Substitutions in a nanobody against an Arm DNA-binding domain-containing protein

The target was an Arm DNA-binding domain-containing protein from Bacteroidota, with the sequence: MRRKKGFEYGEGKYYLTIKSSPNNITLYRESKGSAVQAYFRYKGVGKDVEWQGQWNGKEFVDSQEPRHVPEMA

The starting nanobody (VHH), numbered sequentially like the target, was: QLQLVESGGGLVQAGGSMRLSCAASGTLPISAMGWHRQAPGKQRELVARISSGGTYYDDSVKGRFTISRDNTKNTVYLQMNSLKVEDTAVYYCAAAVPPDYRRGELAIYWGQGTQVTVSS

Predicted complex (target, then binder):
Amino acid sequence: MRRKKGFEYGEGKYYLTIKSSPNNITLYRESKGSAVQAYFRYKGVGKDVEWQGQWNGKEFVDSQEPRHVPEMA
Amino acid sequence: QLQLVESGGGLVQAGGSMRLSCAASGTLPISAMGWHRQAPGKQRELVARISSGGTYYDDSVKGRFTISRDNTKNTVYLQMNSLKVEDTAVYYCAAAVPPDYRRGELAIYWGQGTQVTVSS
Repeated sequence: MRRKKGFEYGEGKYYLTIKSSPNNITLYRESKGSAVQAYFRYKGVGKDVEWQGQWNGKEFVDSQEPRHVPEMA
Repeated sequence: QLQLVESGGGLVQAGGSMRLSCAASGTLPISAMGWHRQAPGKQRELVARISSGGTYYDDSVKGRFTISRDNTKNTVYLQMNSLKVEDTAVYYCAAAVPPDYRRGELAIYWGQGTQVTVSS
């Protein structure tokens, strides 16, 4: 049975963290486009959102905060 | 909803011991619990995890740290023995909540963090 990676950061996935009380919550998406959409959706409803970037197995890369919702297909 | 309440932490001499606790409350299902840590200038890293599939330890803590669970209290413990200066970090309790299949949202809920400082 394949081991679930829900507790560990998953290689290739994009992460963002909602800074909230009482607990910060880290979410991921499979693609950058959907992660950027989620980032702006949460910011649009007033959440304090930190963009983490893409986990490469060792560190977050592509960690520059998005400026706009992507328009690409 | 999920809340994590951490306790333990503080200052300890190298070679000493310390025990961290994390109690979970709320209605969300939890697939795993444990700790990550973050030292100054470093990425947050997994230290130990406990789930129905067993336990996991980072190589740097094997044989020195033990994670355990009290299911009657929905609480996990991290016993840290033979502490080293390089164990100094903020330790975050974490709980993994399984994804909503329609959204693919796997979530990690983080505690507030507890400073552990190991002095020489």

All structures and outcomes described here were computed, and none was measured experimentally.

(1) The first mutant carried G34D in CDR1, where the glycine had no steady contact with the target. It was predicted to bind more weakly than the starting design. No reliable complex was obtained, so the contacts could not explain the loss.

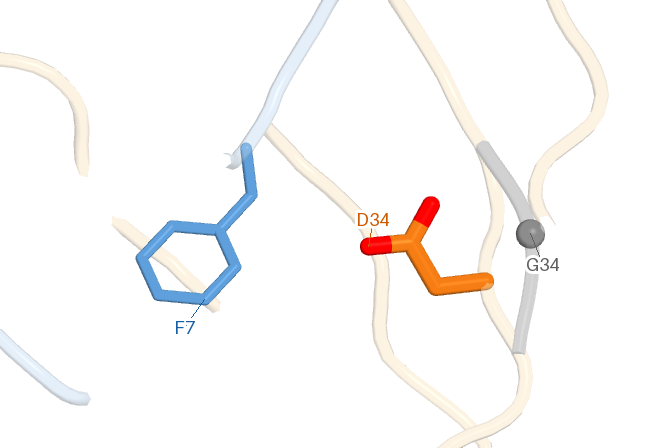
G34D near target F7, with the old side chain in gray, the new one in orange and target residues in blue. Dashes in these pictures mark polar contacts in a single prediction; a bond that most other predictions lack is treated as absent in the text.

(2) I108Y replaced a CDR3 isoleucine that lay against target Y9 and formed a backbone-to-backbone hydrogen bond with target T26. The substitution was expected to hurt relative to the start. The mutant could not be placed with confidence; the larger ring may have fitted poorly where the two backbones met.

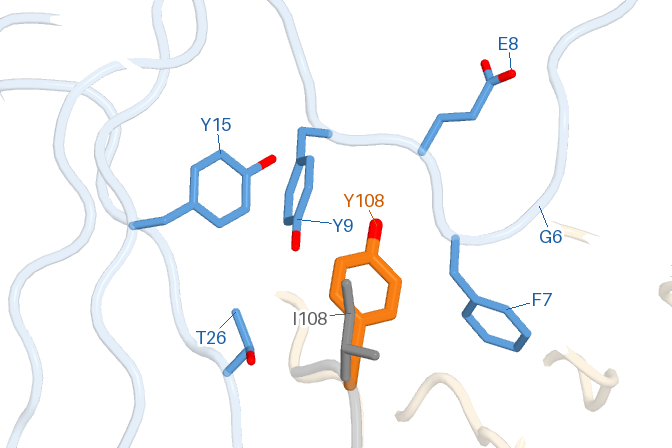
I108Y with target G6, F7, E8, Y9, Y15 and T26.

(3) R49W altered a CDR2 arginine that rested on target F7 and formed a salt bridge with target E8. Predicted binding was weaker than for the start. The binding geometry was uncertain, but tryptophan cannot form a salt bridge, which may have contributed.

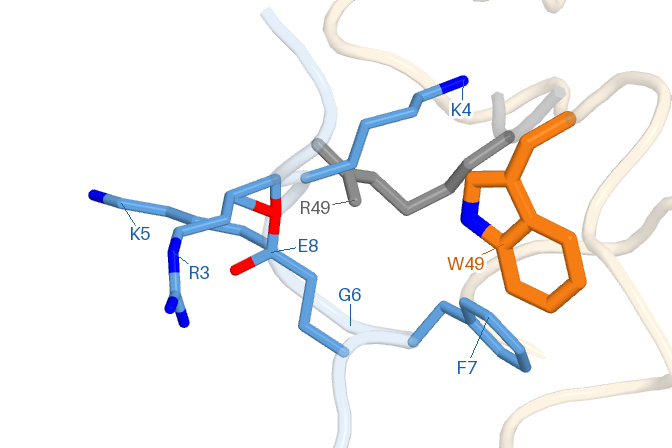
R49W beside target residues R3 to E8.

(4) A94L and L106K were combined in CDR3, where A94 had touched target F7 and L106 target Y28. Predicted binding was essentially unchanged, and the start remained the running best. L94 still met F7, while K106 kept the Y28 contact and added a salt bridge to target E8. Binder R44 also paired with target E50, and binder A96 and I108 reached target E8 and F7, respectively. These additions brought no net benefit, perhaps because exposed salt bridges often barely repay the cost of displacing water.

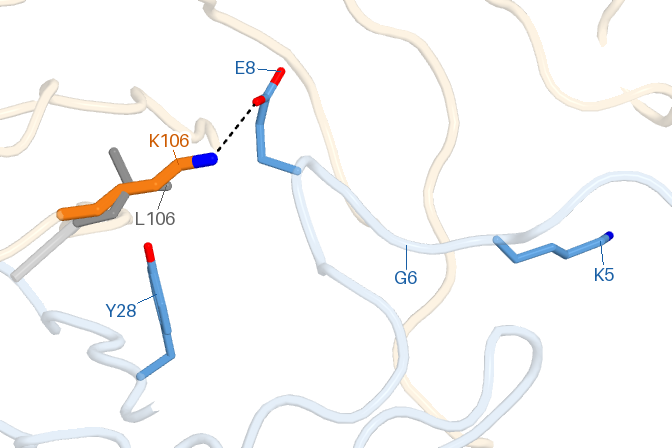
L106K with target K5, G6, E8 and Y28.

(5) P99E replaced a CDR3 proline that had no consistent target contact. This mutant was predicted to bind far more tightly than the start and became the running best. E99 lay against target L27 and formed a salt bridge with target R29. Binder E105 gained contact with target Y28 as binder L106 lost it, and binder I108 reached target F7. Glutamate probably suited this strand because its methylene groups could cover the leucine while its carboxylate met the arginine. Removing the proline may also have let the loop adjust.

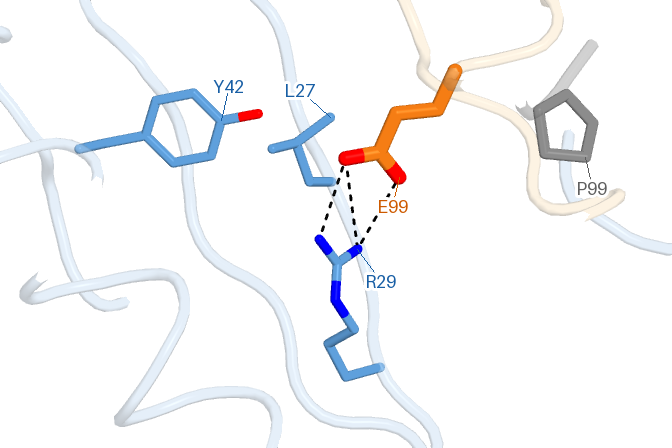
P99E with target L27, R29 and Y42, the old binder laid onto the new pose.

(6) With P99E carried forward, A94I and E99D changed the alanine touching target F7 and the glutamate engaging target L27 and R29. The pair was expected to hurt greatly. No dependable binding mode emerged. The shorter aspartate may have fallen short of R29, or the branched isoleucine may have crowded F7, but the two effects were not separated.

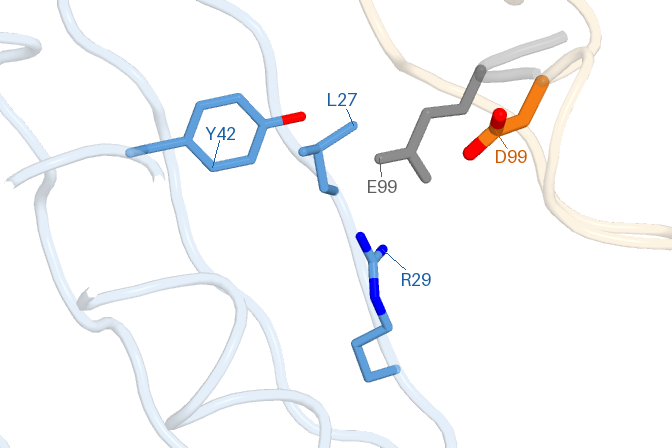
E99D with target L27, R29 and Y42.

(7) G34R put a long, positive side chain in place of a glycine that only grazed target F7 in the running best. The mutant was predicted to bind much more weakly. R34 itself hardly touched F7, but the nanobody shifted, and its R49, A94 and A96 all lost their packing against that ring. Since aspartate had also been unfavorable here, lack of room seemed a likelier cause than the sign of the charge.

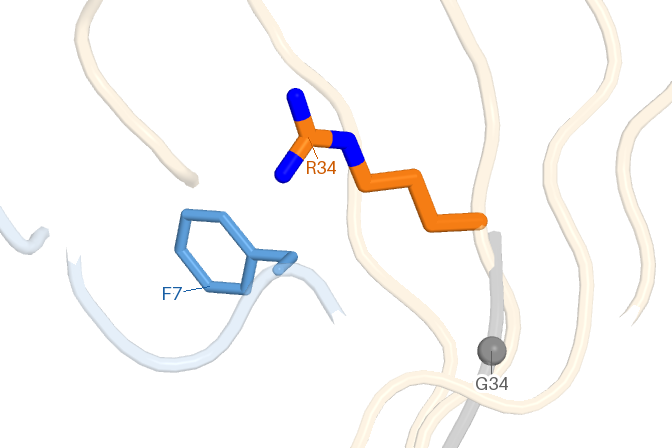
G34R near target F7.

(8) S51D changed a CDR2 serine with no steady target contact, and A96E a CDR3 alanine lying against target F7. Together they were expected to hurt relative to the running best. D51 remained unengaged, whereas E96 kept the F7 contact and hydrogen-bonded to target Y28. Binder R49 and Y56 gained contacts with target G6 and R3, respectively, but binder L106 left G6, and binder R103 approached the like-charged target R41. That repulsion, or the cost of a carboxylate beside a nonpolar ring, may have outweighed the gains.

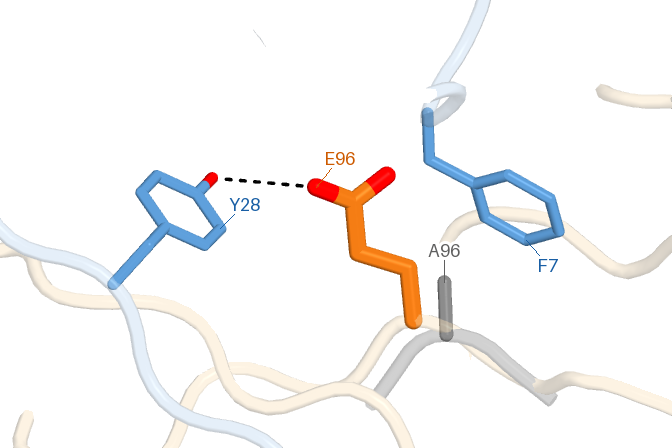
A96E with target F7 and Y28.

(9) R49W and A94L replaced two residues that bordered target F7, the arginine also pairing with target E8. The mutant was predicted to bind more weakly than the running best. Both new side chains touched F7, and W49 reached target G6, but the salt bridge was gone. Binder L46 and A96 lost F7, binder L46 and Y56 met target K5, and binder Q43 lost target E59. Added bulk probably disturbed the fit around F7. R49W was the stronger suspect, having been unfavorable alone in mutant 3.

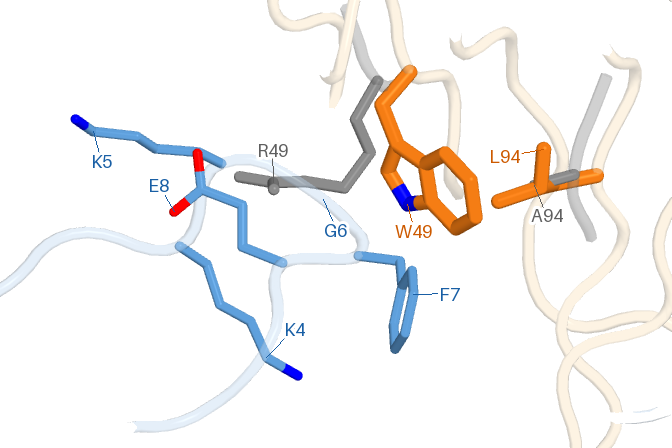
R49W and A94L beside target residues K4 to E8.

(10) L106I exchanged a CDR3 leucine, which rested on target G6 in the running best, for its isomer. The substitution was expected to hurt. I106 made only glancing contact with target G6, T26 and Y28, and binder Q43 lost target E59. Branching closer to the backbone may have kept the side chain from settling against the target loop.

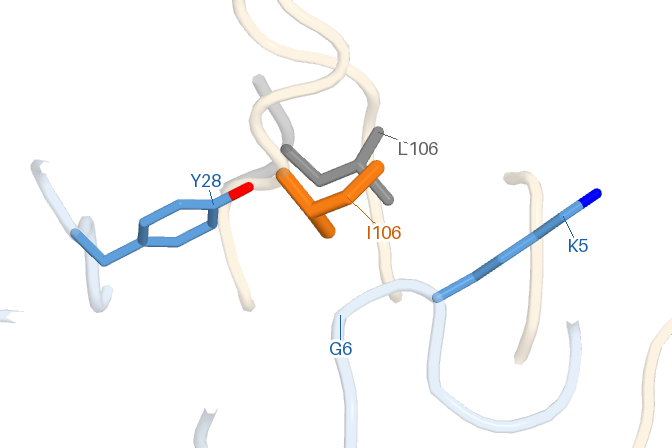
L106I with target K5, G6 and Y28.

(11) A94G and I108P altered two CDR3 residues in contact with target F7, of which I108 also hydrogen-bonded to the backbone of target T26. Predicted binding fell far below that of the running best. The complex could not be modelled reliably. Proline lacks an amide hydrogen and could have disrupted the backbone pairing, while glycine removed a methyl group beside F7; either might have been responsible.

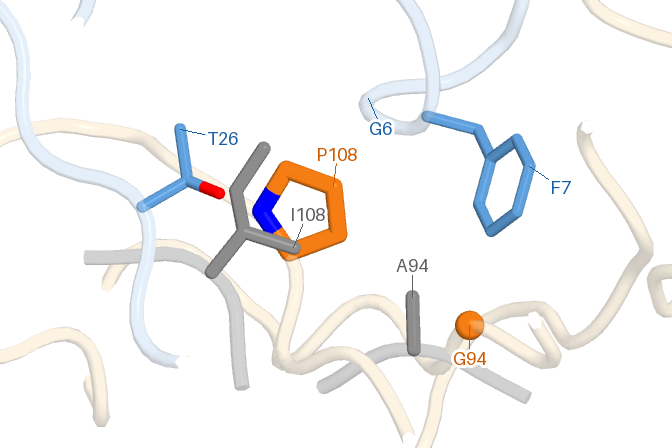
I108P and A94G with target G6, F7 and T26.

(12) A107W and Y109S were made together in CDR3. A107 had only brushed target I25, T26 and L27, whereas Y109 had lain against I25. The mutant was predicted to bind far more weakly than the running best. Its placement was uncertain. A bulky tryptophan might have obstructed the approach to the target strand, and serine would have offered I25 little nonpolar surface.

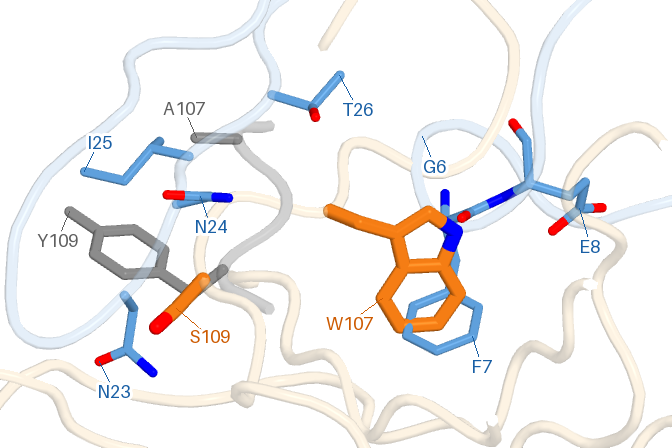
A107W and Y109S with target G6 to E8 and N23 to T26, the mutant laid onto the earlier design's pose.

(13) E105L replaced a CDR3 glutamate that touched target Y28 and formed a salt bridge with target R29. It was expected to help, and the mutant became the running best. L105 gave up the salt bridge and packed against both Y28 and R29. With binder E99 already available to pair with R29, a nonpolar side chain against the tyrosine ring and the arginine's aliphatic stem was plausibly worth more than a second acid.

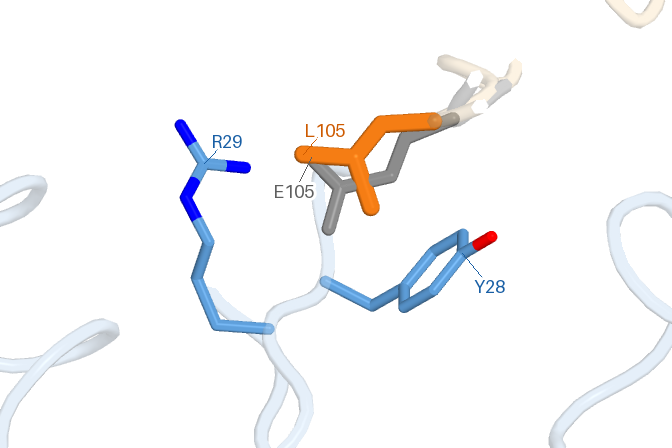
E105L with target Y28 and R29.

(14) L106Y and Y109V were added to the design carrying P99E and E105L, in which L106 touched target G6 and Y109 touched target N23 and I25. The mutant was predicted to bind more tightly, and both substitutions were carried forward. Y106 spanned target K5 and G6, while V109 retained only N23. Binder A32 and R49 also reached target K4, and the backbone of binder G104 hydrogen-bonded to target Y28. The broad ring may have steadied the target's N-terminal segment against the nanobody, although neither substitution was tested alone.

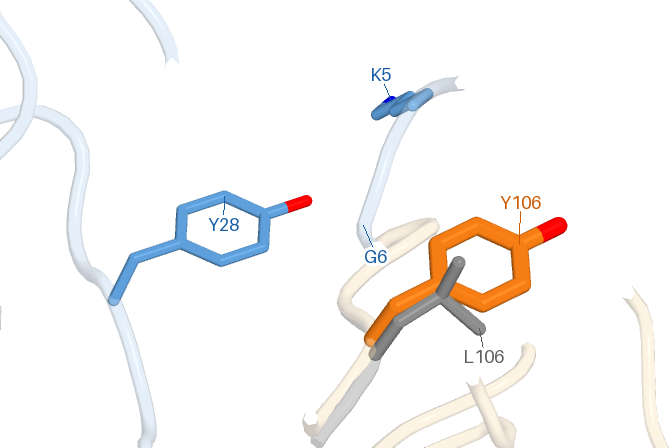
L106Y with target K5, G6 and Y28.

(15) A32G removed a CDR1 methyl group that contacted target K4 and F7. This was expected to hurt compared with the new running best. G32 lost K4 and scarcely reached F7, although binder W110 gained contact with target Y9. The methyl group probably filled a small space at the interface, and glycine may also have loosened the loop.

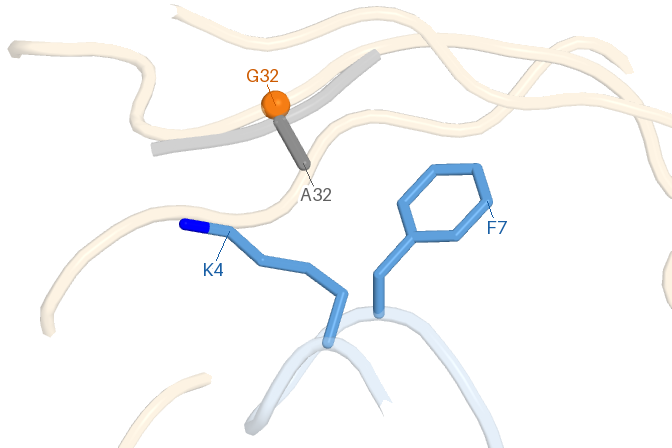
A32G with target K4 and F7.

(16) L105I changed the CDR3 leucine lying against target Y28 and R29. The mutant was predicted to bind more weakly than the running best. I105 kept Y28 but lost R29, and binder G104 lost a backbone hydrogen bond to target K5. Binder L4 gained a backbone hydrogen bond to target N23, and binder R103 no longer sat near the like-charged R29, but these changes did not compensate. As at position 106, isoleucine's shape seemed to fit less well than leucine's.

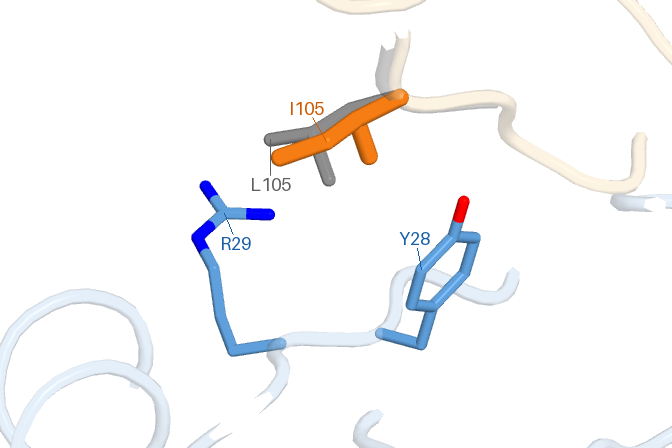
L105I with target Y28 and R29.

The best design overall was mutant 14, which carried P99E, E105L, L106Y and Y109V. Its interface was modelled with confidence, and it was predicted to bind far more tightly than the start. Its sequence was: QLQLVESGGGLVQAGGSMRLSCAASGTLPISAMGWHRQAPGKQRELVARISSGGTYYDDSVKGRFTISRDNTKNTVYLQMNSLKVEDTAVYYCAAAVPEDYRRGLYAIVWGQGTQVTVSS

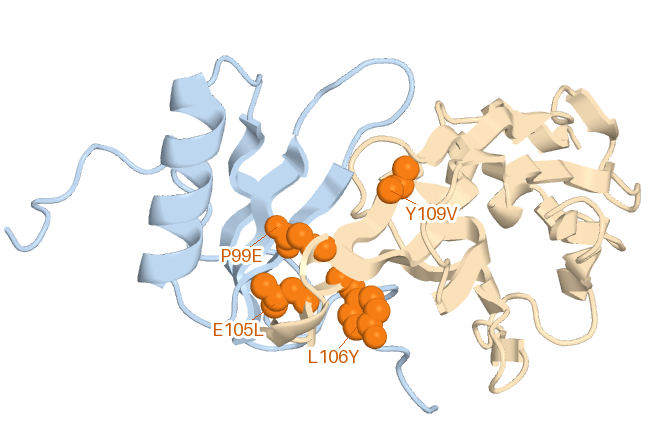
The whole final complex, with the target in pale blue, the binder in pale orange and side chains that differ from the start as orange spheres.

Taken together, the predictions favored a binder that enclosed target F7 and paired with the target backbone from N23 to T26. Binder A32, H36, L46, R49, A94, A96 and I108 surrounded F7, with R49 also forming a salt bridge to target E8, while binder I108 and W110 supplied the backbone pairing. The preferred binder residues were alanine at 32, glycine at 34, arginine at 49 and isoleucine at 108. Against target L27 to R29, the predictions favored glutamate at binder position 99 and leucine at 105, one providing charge and the other nonpolar packing. Tyrosine at 106, over target K5 and G6, was favored in combination with valine at 109.

The predictions argued against a charged side chain at binder position 34, glycine at 32, large aromatic rings at 49 or 108, and isoleucine in place of leucine at 105 or 106. Glycine or isoleucine at 94, glutamate at 96, aspartate at 51 or 99, tryptophan at 107, proline at 108 and serine at 109 were also suspect, although each was seen only in a double mutant.